# Binding preferences of a nanobody against cyclic pyranopterin monophosphate synthase

The target is the probable cyclic pyranopterin monophosphate synthase of Pyrococcus horikoshii, and the binder is a 122-residue nanobody.

Target sequence: MVGGLTHVDEKGVKMVEIGYKDVVFRKAVAKGRIKLKPETVKLIKEGKIEKGNVLATAQIAGILAVKRTPELIPLCHPIPITGVDITFDFGEDYIEVTCEVRAYYKTGVEMEALTGVTVALLAIWDMVKAVEKDEKGQYPYTRIENVHVVEKVKTHNSQ

Starting nanobody: QVQLVESGGALVQPGGSLRLSCAASGFTIIGQIMRWYRQAPGKEREWVATIKVLNGETAYEDSVKGRFTISRDDARNTVYLQMNSLKPEDTAVYYCAKANLSSPSESSVSSWGQGTQVTVSS

Predicted starting complex, target first:
């Protein structure tokens, strides 16, 4: 049950206390898409993007971003991440990124999974921006969309 | 449109070797996690091996470690399972799977092949 805001007090914002909580297994899965011209998707599949390997760059960027989530999202607790997986699916005019994050800790890892997806999508954009621009230097087709949490899991050790 | 077609299953003597192939179509294996599973008669389907295609990282179920090797050929869009030192308990239908996540749970599998029969008997 989600109630009122938990990160606000009369002094502005504050970090939620979690010291009393049990350390348990936590997993979160997030997804998001980058809409691209079909021609750009084809170039990525064929390994023909000039800046190099788009998917490898995006995967590394997302993994690093997961680990740096508390540096980016100020009220997130630093969590000792135990695993990150990033995979890619292709549509005709999009790439979908899936990020799974795992930890044993006192709070969930959905913000880490969302951060991983988002930064991986930004890395794809940056790698392909030369072929996505129109003649005016704009991005009429390129969109990051549908970034969301797919699943959260909290499992005590008897699993 | 997504298809996974396994081949290479056969009858083999204990101690023998086989190489299974999984040809993928309708998607590229680059960027995916690919897995082998098997289902013995009267048992539930069980995870055998995983490869994260982008970086080549692999993992194996304990009973096959050191005997089985998962690999891939990106140019042919194909995943392989080399099975050495085969035992009667390796007898099963072997399935190739496309997965979004590293967890060996079947819930993360998005596509299955039809399977190829491996029989190890004297």

The site centers on a target strand running from Asp85 to Phe90. Other strands contribute Val29, Thr98, Glu100 and Arg102, and helices supply Lys45, Leu55, Ala56 and Gln59. Residues are numbered sequentially along each chain, without an antibody numbering scheme, and all mutations are in the binder. Every structure and outcome described here is computed rather than measured.

## 1. Arginine in place of Leu101

The first candidate puts arginine in place of Leu101, a CDR3 residue resting against the target's Val29 and Glu100. The predicted call is no appreciable difference, and the starting design remains the incumbent, or best design so far. Arginine keeps that packing and forms a salt bridge with target Glu151, but its proximity to the target's positive Lys27 may cancel the benefit.

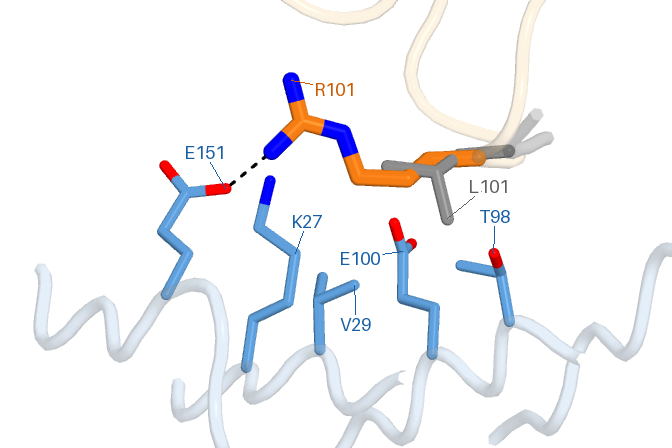
Arginine (orange) in place of Leu101 (gray), with target Lys27, Val29, Glu100 and Glu151 in blue. Throughout, dashed lines are the polar contacts of just the one model drawn; the description keeps to bonds found in a majority of the models.

## 2. Mutations at Gly31, Lys98 and Ser102

Methionine takes the place of Gly31, histidine of Lys98 and lysine of Ser102. Gly31 pairs its backbone with that of target Phe88, Lys98 forms a salt bridge with target Asp89, and Ser102 hydrogen-bonds to target Asp85 and Arg102. Swapped into the incumbent, the mutations are predicted to impair binding. The binder cannot be placed reliably, and the loss cannot be assigned to any one change.

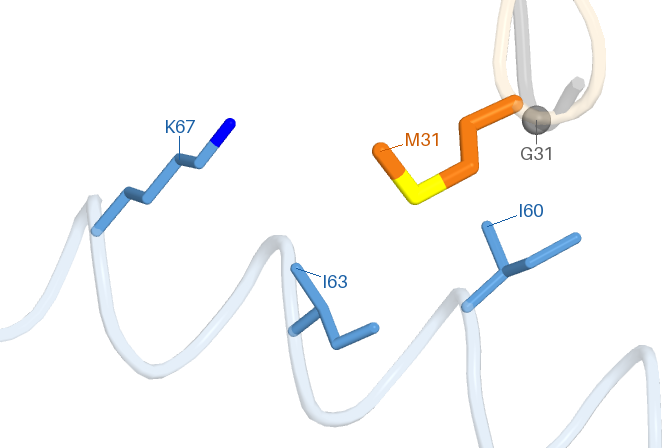
Methionine in place of Gly31, with the old binder laid onto the new pose, near target Ile60, Ile63 and Lys67.

## 3. Tryptophan in place of Leu101

Tryptophan now replaces the leucine lying on target Val29 and Glu100. Following this mutation, predicted binding is reduced. The modelled arrangement is too uncertain to interpret, though the tolerance of arginine suggests that a flexible chain fits here more easily than a broad, rigid ring.

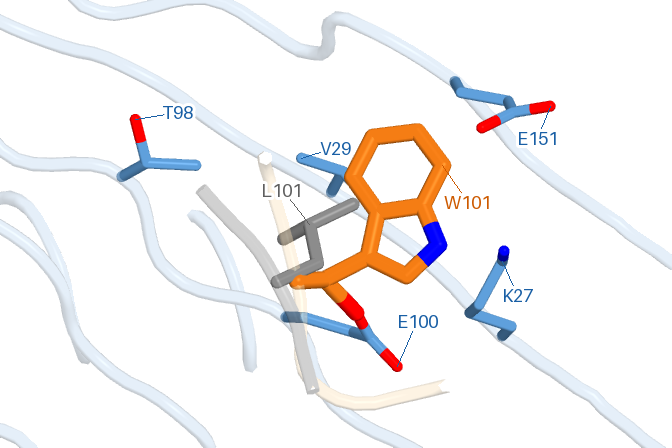
Tryptophan in place of Leu101, with target Lys27, Val29, Thr98 and Glu100.

## 4. Tyrosine in place of Lys98

Tyrosine in place of Lys98 removes the charge that pairs with target Asp89. With this mutation, the nanobody is expected to bind about as tightly, and the incumbent stays. The salt bridge may be dispensable, but there is no dependable structure to show what tyrosine does instead.

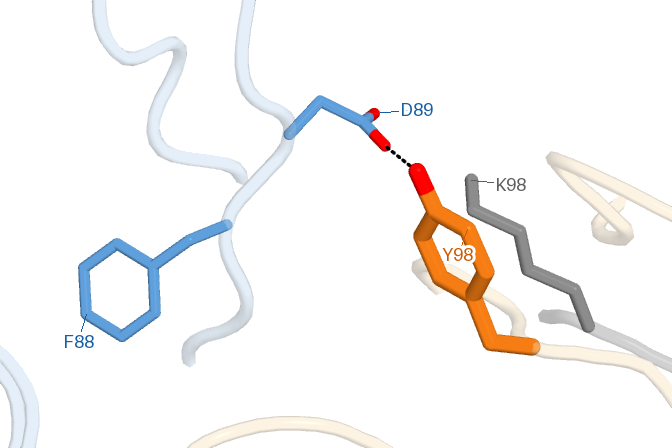
Tyrosine in place of Lys98, with target Phe88 and Asp89.

## 5. Phenylalanine in place of Leu54

This candidate has phenylalanine in place of Leu54, a CDR2 residue that contacts the target's helical Leu55 and Gln59. The predicted call is better binding, and the candidate becomes the incumbent.

The ring lies against target Gln59 and Ile60, and the binder shifts. Its Phe27 takes over from Thr28 on target Phe90, and the Gly31 backbone exchanges target Phe88 for Gln59. Binder Lys52 gains packing on target Asp85, while Gln32 loses its hydrogen bond to target Asp89. The gain could come from the larger hydrophobic surface or from the rearrangement as a whole.

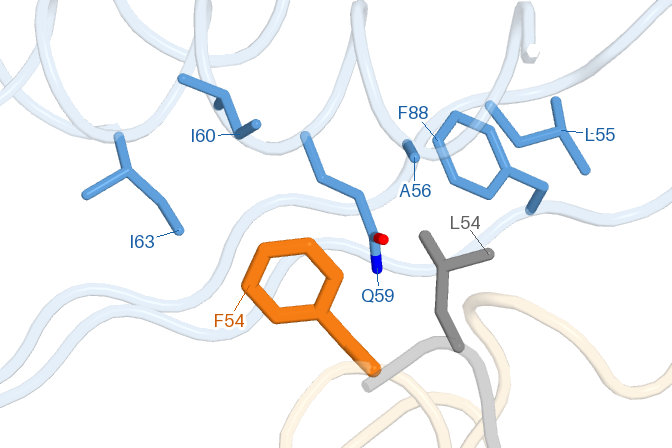
Phenylalanine in place of Leu54, with target Leu55, Gln59, Ile60 and Phe88.

## 6. Arginine in place of Asn100

Arginine replaces Asn100 in CDR3, which hydrogen-bonds to target Asp89 and, through its backbone, to target Thr87. Introduced into the incumbent, the mutation severely impairs predicted binding. No trustworthy geometry emerges. A positive charge might seem suited to this acidic neighborhood, but arginine is plausibly too long for a position so near the target's sheet.

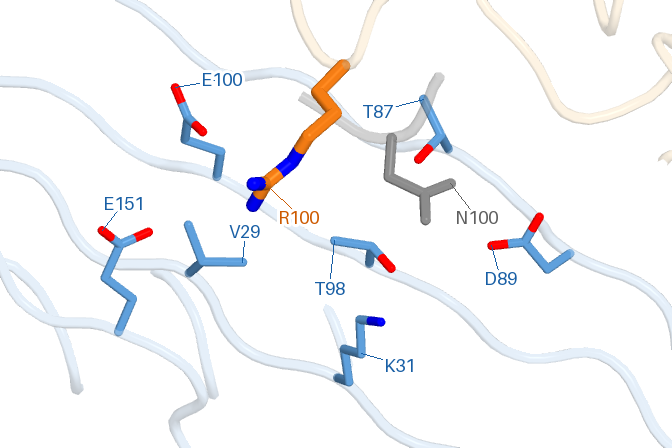
Arginine in place of Asn100, with target Thr87, Asp89, Thr98 and Glu100.

## 7. Mutations at Gly26, Gln32 and Ile33

CDR1 receives aspartate in place of Gly26, valine in place of Gln32 and histidine in place of Ile33. Beforehand, Gly26 grazes target Lys45, Gln32 hydrogen-bonds to the backbone of target Phe88, and Ile33 rests on target Thr87. Following these mutations, predicted binding is enhanced, and all three are carried forward.

Asp26 stays peripheral, Val32 only brushes the central strand, and His33 settles against target Asp85. Binder Gly31 returns from target Gln59 to its backbone pairing with Phe88, binder Val53 reaches target Thr87, and Phe54 trades target Ile60 for Leu55. The loop may sit better along the strand, although this candidate alone cannot show which mutation is responsible.

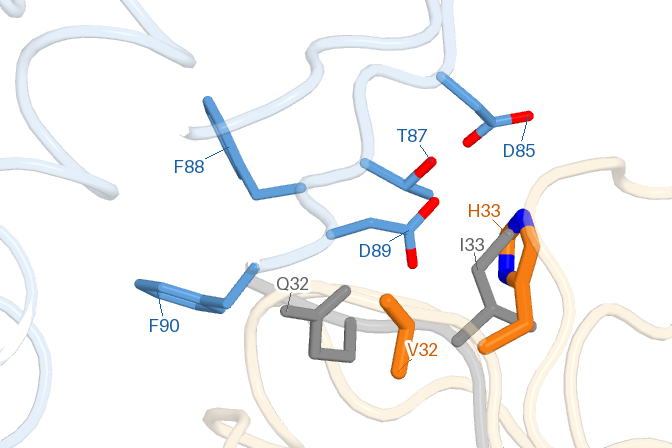
Valine in place of Gln32 and histidine in place of Ile33, with target Asp85, Thr87, Phe88 and Asp89.

## 8. Leucine in place of Phe54

Leucine returns in place of Phe54, which by now contacts target Leu55, Ala56, Gln59 and Phe88. With this reversion, the binder is expected to bind slightly more tightly, and it becomes the incumbent.

Leucine keeps only target Leu55 and Gln59. However, binder His33 gains a hydrogen bond to target Asp85 and packing on Thr87, and Ser102 also closes on Asp85. Binder Lys52 gives up both its salt bridge to that aspartate and its proximity to the target's positive Arg102. Since phenylalanine was favored earlier, the preferred size at position 54 probably depends on the CDR1 sequence.

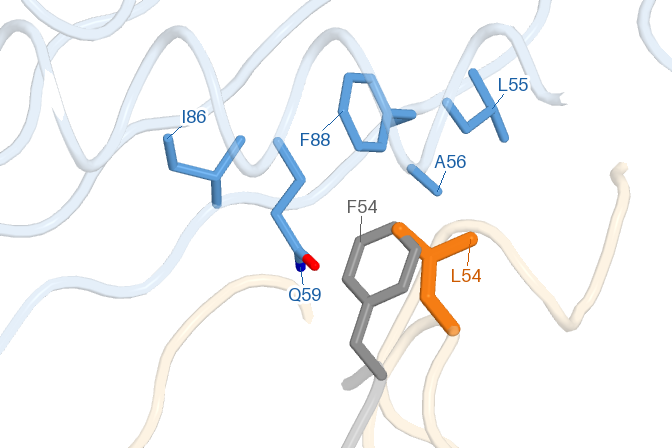
Leucine in place of Phe54, with target Leu55, Ala56, Gln59 and Phe88.

## 9. Glutamine in place of Leu101

Glutamine replaces Leu101, which still lies on target Val29 and Glu100. The computed call is no real difference, so leucine stays. Glutamine preserves the packing and adds hydrogen bonds to target Lys27 and Glu151. Target Thr87 meanwhile loses its packing with binder His33 and its bond to the Asn100 backbone, which may offset those gains.

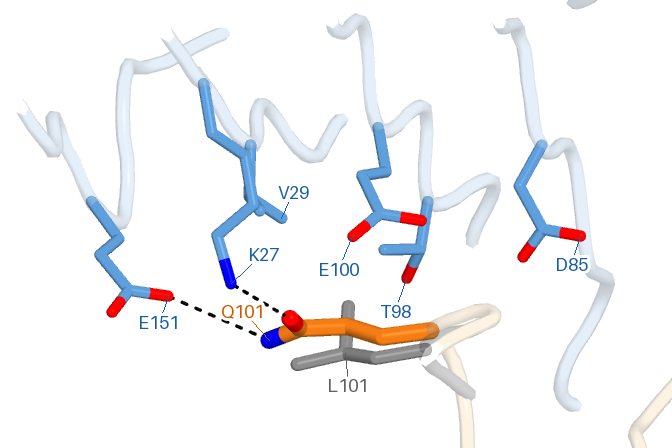
Glutamine in place of Leu101, with target Lys27, Val29, Glu100 and Glu151.

## 10. Glutamine in place of Val32

The original glutamine is restored in place of Val32, which only skims target Thr87, Phe88 and Asp89. Swapped into the incumbent, it is predicted to impair binding greatly.

Glutamine hydrogen-bonds to target Asp89 and the Phe88 backbone, and binder Lys52 regains its salt bridge with target Asp85. Yet binder His33 loses its hold on Asp85, and Val53 leaves target Thr87. This single mutation shows that valine matters in this background, probably because its compact side chain lets neighboring residues seat properly. Added hydrogen bonds at one position need not improve the whole interface.

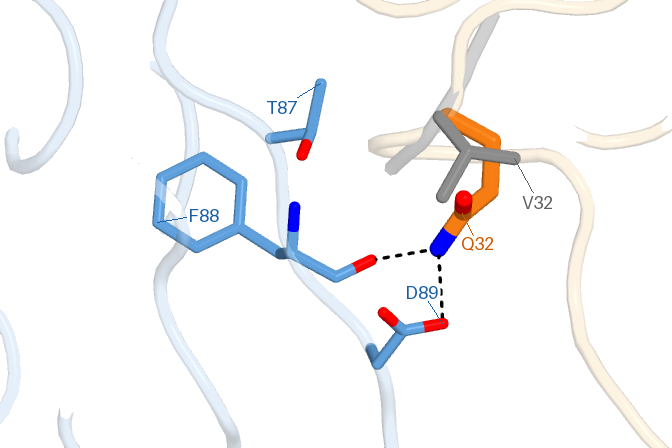
Glutamine in place of Val32, with target Thr87, Phe88 and Asp89.

## 11. Mutations at Val32, His33 and Asn100

This candidate has threonine in place of both Val32 and Asn100, and isoleucine in place of His33. In the incumbent, Val32 makes only glancing contact, His33 engages target Asp85 and Thr87, and Asn100 hydrogen-bonds to target Thr87 and Asp89 while resting on Thr98. Following the mutations, modelled binding is sharply reduced.

Both threonines scarcely reach the target, and Ile33 keeps only the packing on target Thr87. The lost hydrogen bonds at positions 33 and 100 are a likely cause, but the individual effects cannot be separated.

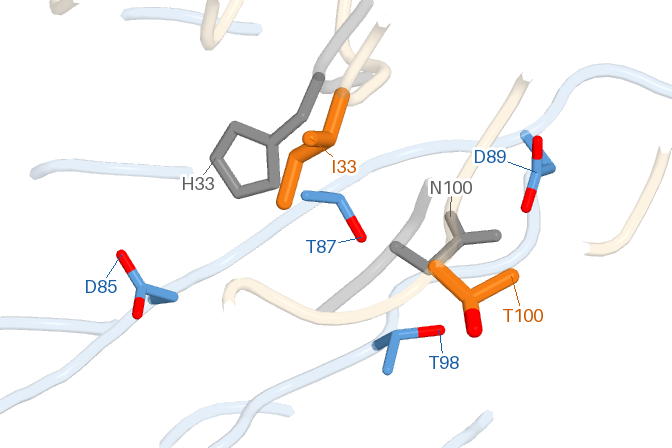
Threonine in place of Asn100 and isoleucine in place of His33, with target Asp85, Thr87, Asp89 and Thr98.

## 12. Proline in place of Asn100

Proline alone replaces Asn100, the partner of target Thr87, Asp89 and Thr98. With proline, the binder is expected to bind less tightly. The backbone bond to target Thr87 survives, but the side-chain hydrogen bonds and the packing on Thr98 disappear, and binder His33 comes off Thr87. This suggests that the asparagine amide itself contributes, although proline may also constrain the loop.

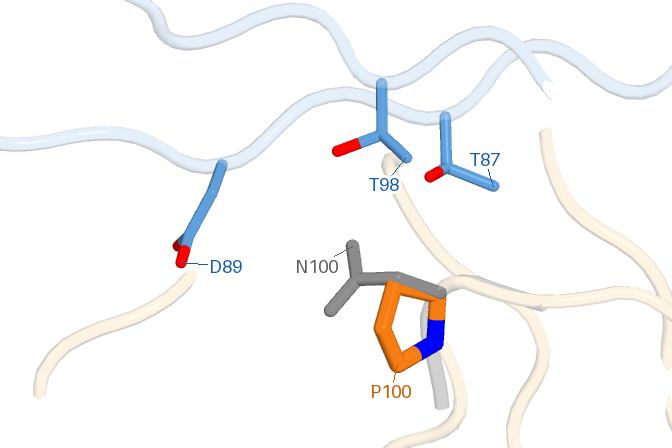
Proline in place of Asn100, with target Thr87, Asp89 and Thr98.

## 13. Mutations at Thr28, Leu54 and Leu101

Tyrosine takes the place of Thr28, phenylalanine of Leu54 and tryptophan of Leu101. On the target, the old residues respectively touch Phe90, Leu55 with Gln59, and Val29 with Glu100. Placed in the incumbent, these aromatics weaken predicted binding by a large margin. The complex is too uncertain for contacts to explain why. Tryptophan is a reasonable suspect from candidate 3, but the others may contribute.

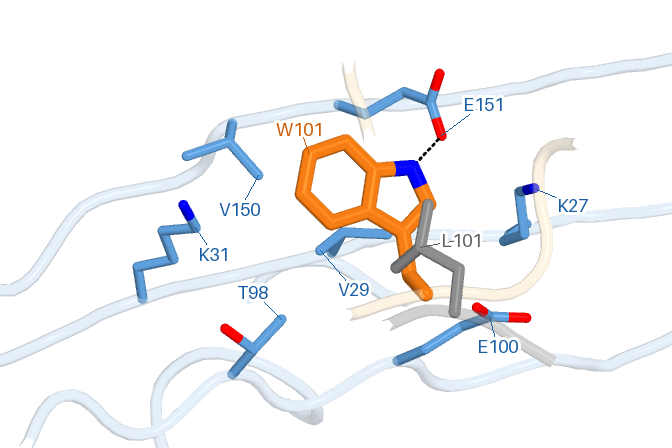
Tryptophan in place of Leu101, with target Lys27, Val29, Glu100 and Glu151.

## 14. Methionine in place of Gly31

Methionine, this time alone, replaces Gly31, whose backbone pairs with that of target Phe88. Following this mutation, predicted binding is greatly reduced. The new side chain lies against target Leu55 and Phe88, but the backbone pairing is gone. Binder Thr28 also leaves target Phe90, and His33 loses its hydrogen bond to target Asp85 and its packing on Thr87. Glycine probably permits a close approach that added hydrophobic contact cannot replace.

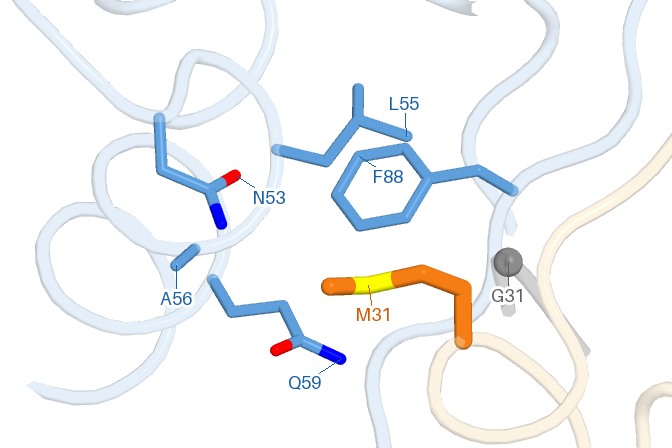
Methionine in place of Gly31, with target Leu55, Ala56, Gln59 and Phe88.

## The resulting design and what the target favors

The best design overall is candidate 8, with aspartate in place of Gly26, valine in place of Gln32 and histidine in place of Ile33. Position 54 is once again leucine. It is predicted to bind far better than the start, with moderate confidence in the modelled interface.

Final nanobody: QVQLVESGGALVQPGGSLRLSCAASDFTIIGVHMRWYRQAPGKEREWVATIKVLNGETAYEDSVKGRFTISRDDARNTVYLQMNSLKPEDTAVYYCAKANLSSPSESSVSSWGQGTQVTVSS

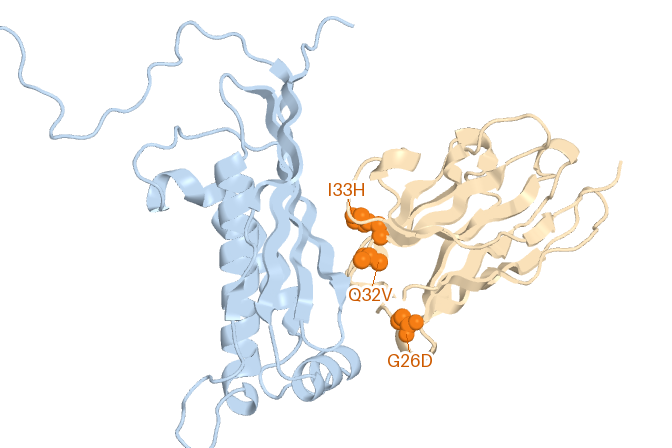
The final complex, with the target in pale blue, the binder in pale orange and side chains that differ from the start as orange spheres.

The predictions favor a binder that sits close along the target strand from Asp85 to Phe90. In CDR1, that means glycine at 31 for backbone pairing with target Phe88, and compact valine at 32. Histidine at 33 appears well suited to target Asp85, though neither it nor the peripheral Asp26 is tested alone. In CDR3, asparagine is favored at 100, where its short amide reaches target Thr87 and Asp89, and Ser102 supplies hydrogen bonds to target Glu100 and Arg102.

Around this core, binder Thr28, Val53 and Leu54 provide packing, with leucine slightly preferred to phenylalanine alongside the final CDR1. Position 101 accepts leucine, arginine or glutamine, and the salt bridges from binder Lys52 and, less certainly, Lys98 seem optional. The predictions argue against methionine at 31, glutamine at 32 in the final loop, arginine or proline at 100, and tryptophan at 101. More broadly, they disfavor new contacts that come at the expense of the close fit along the strand.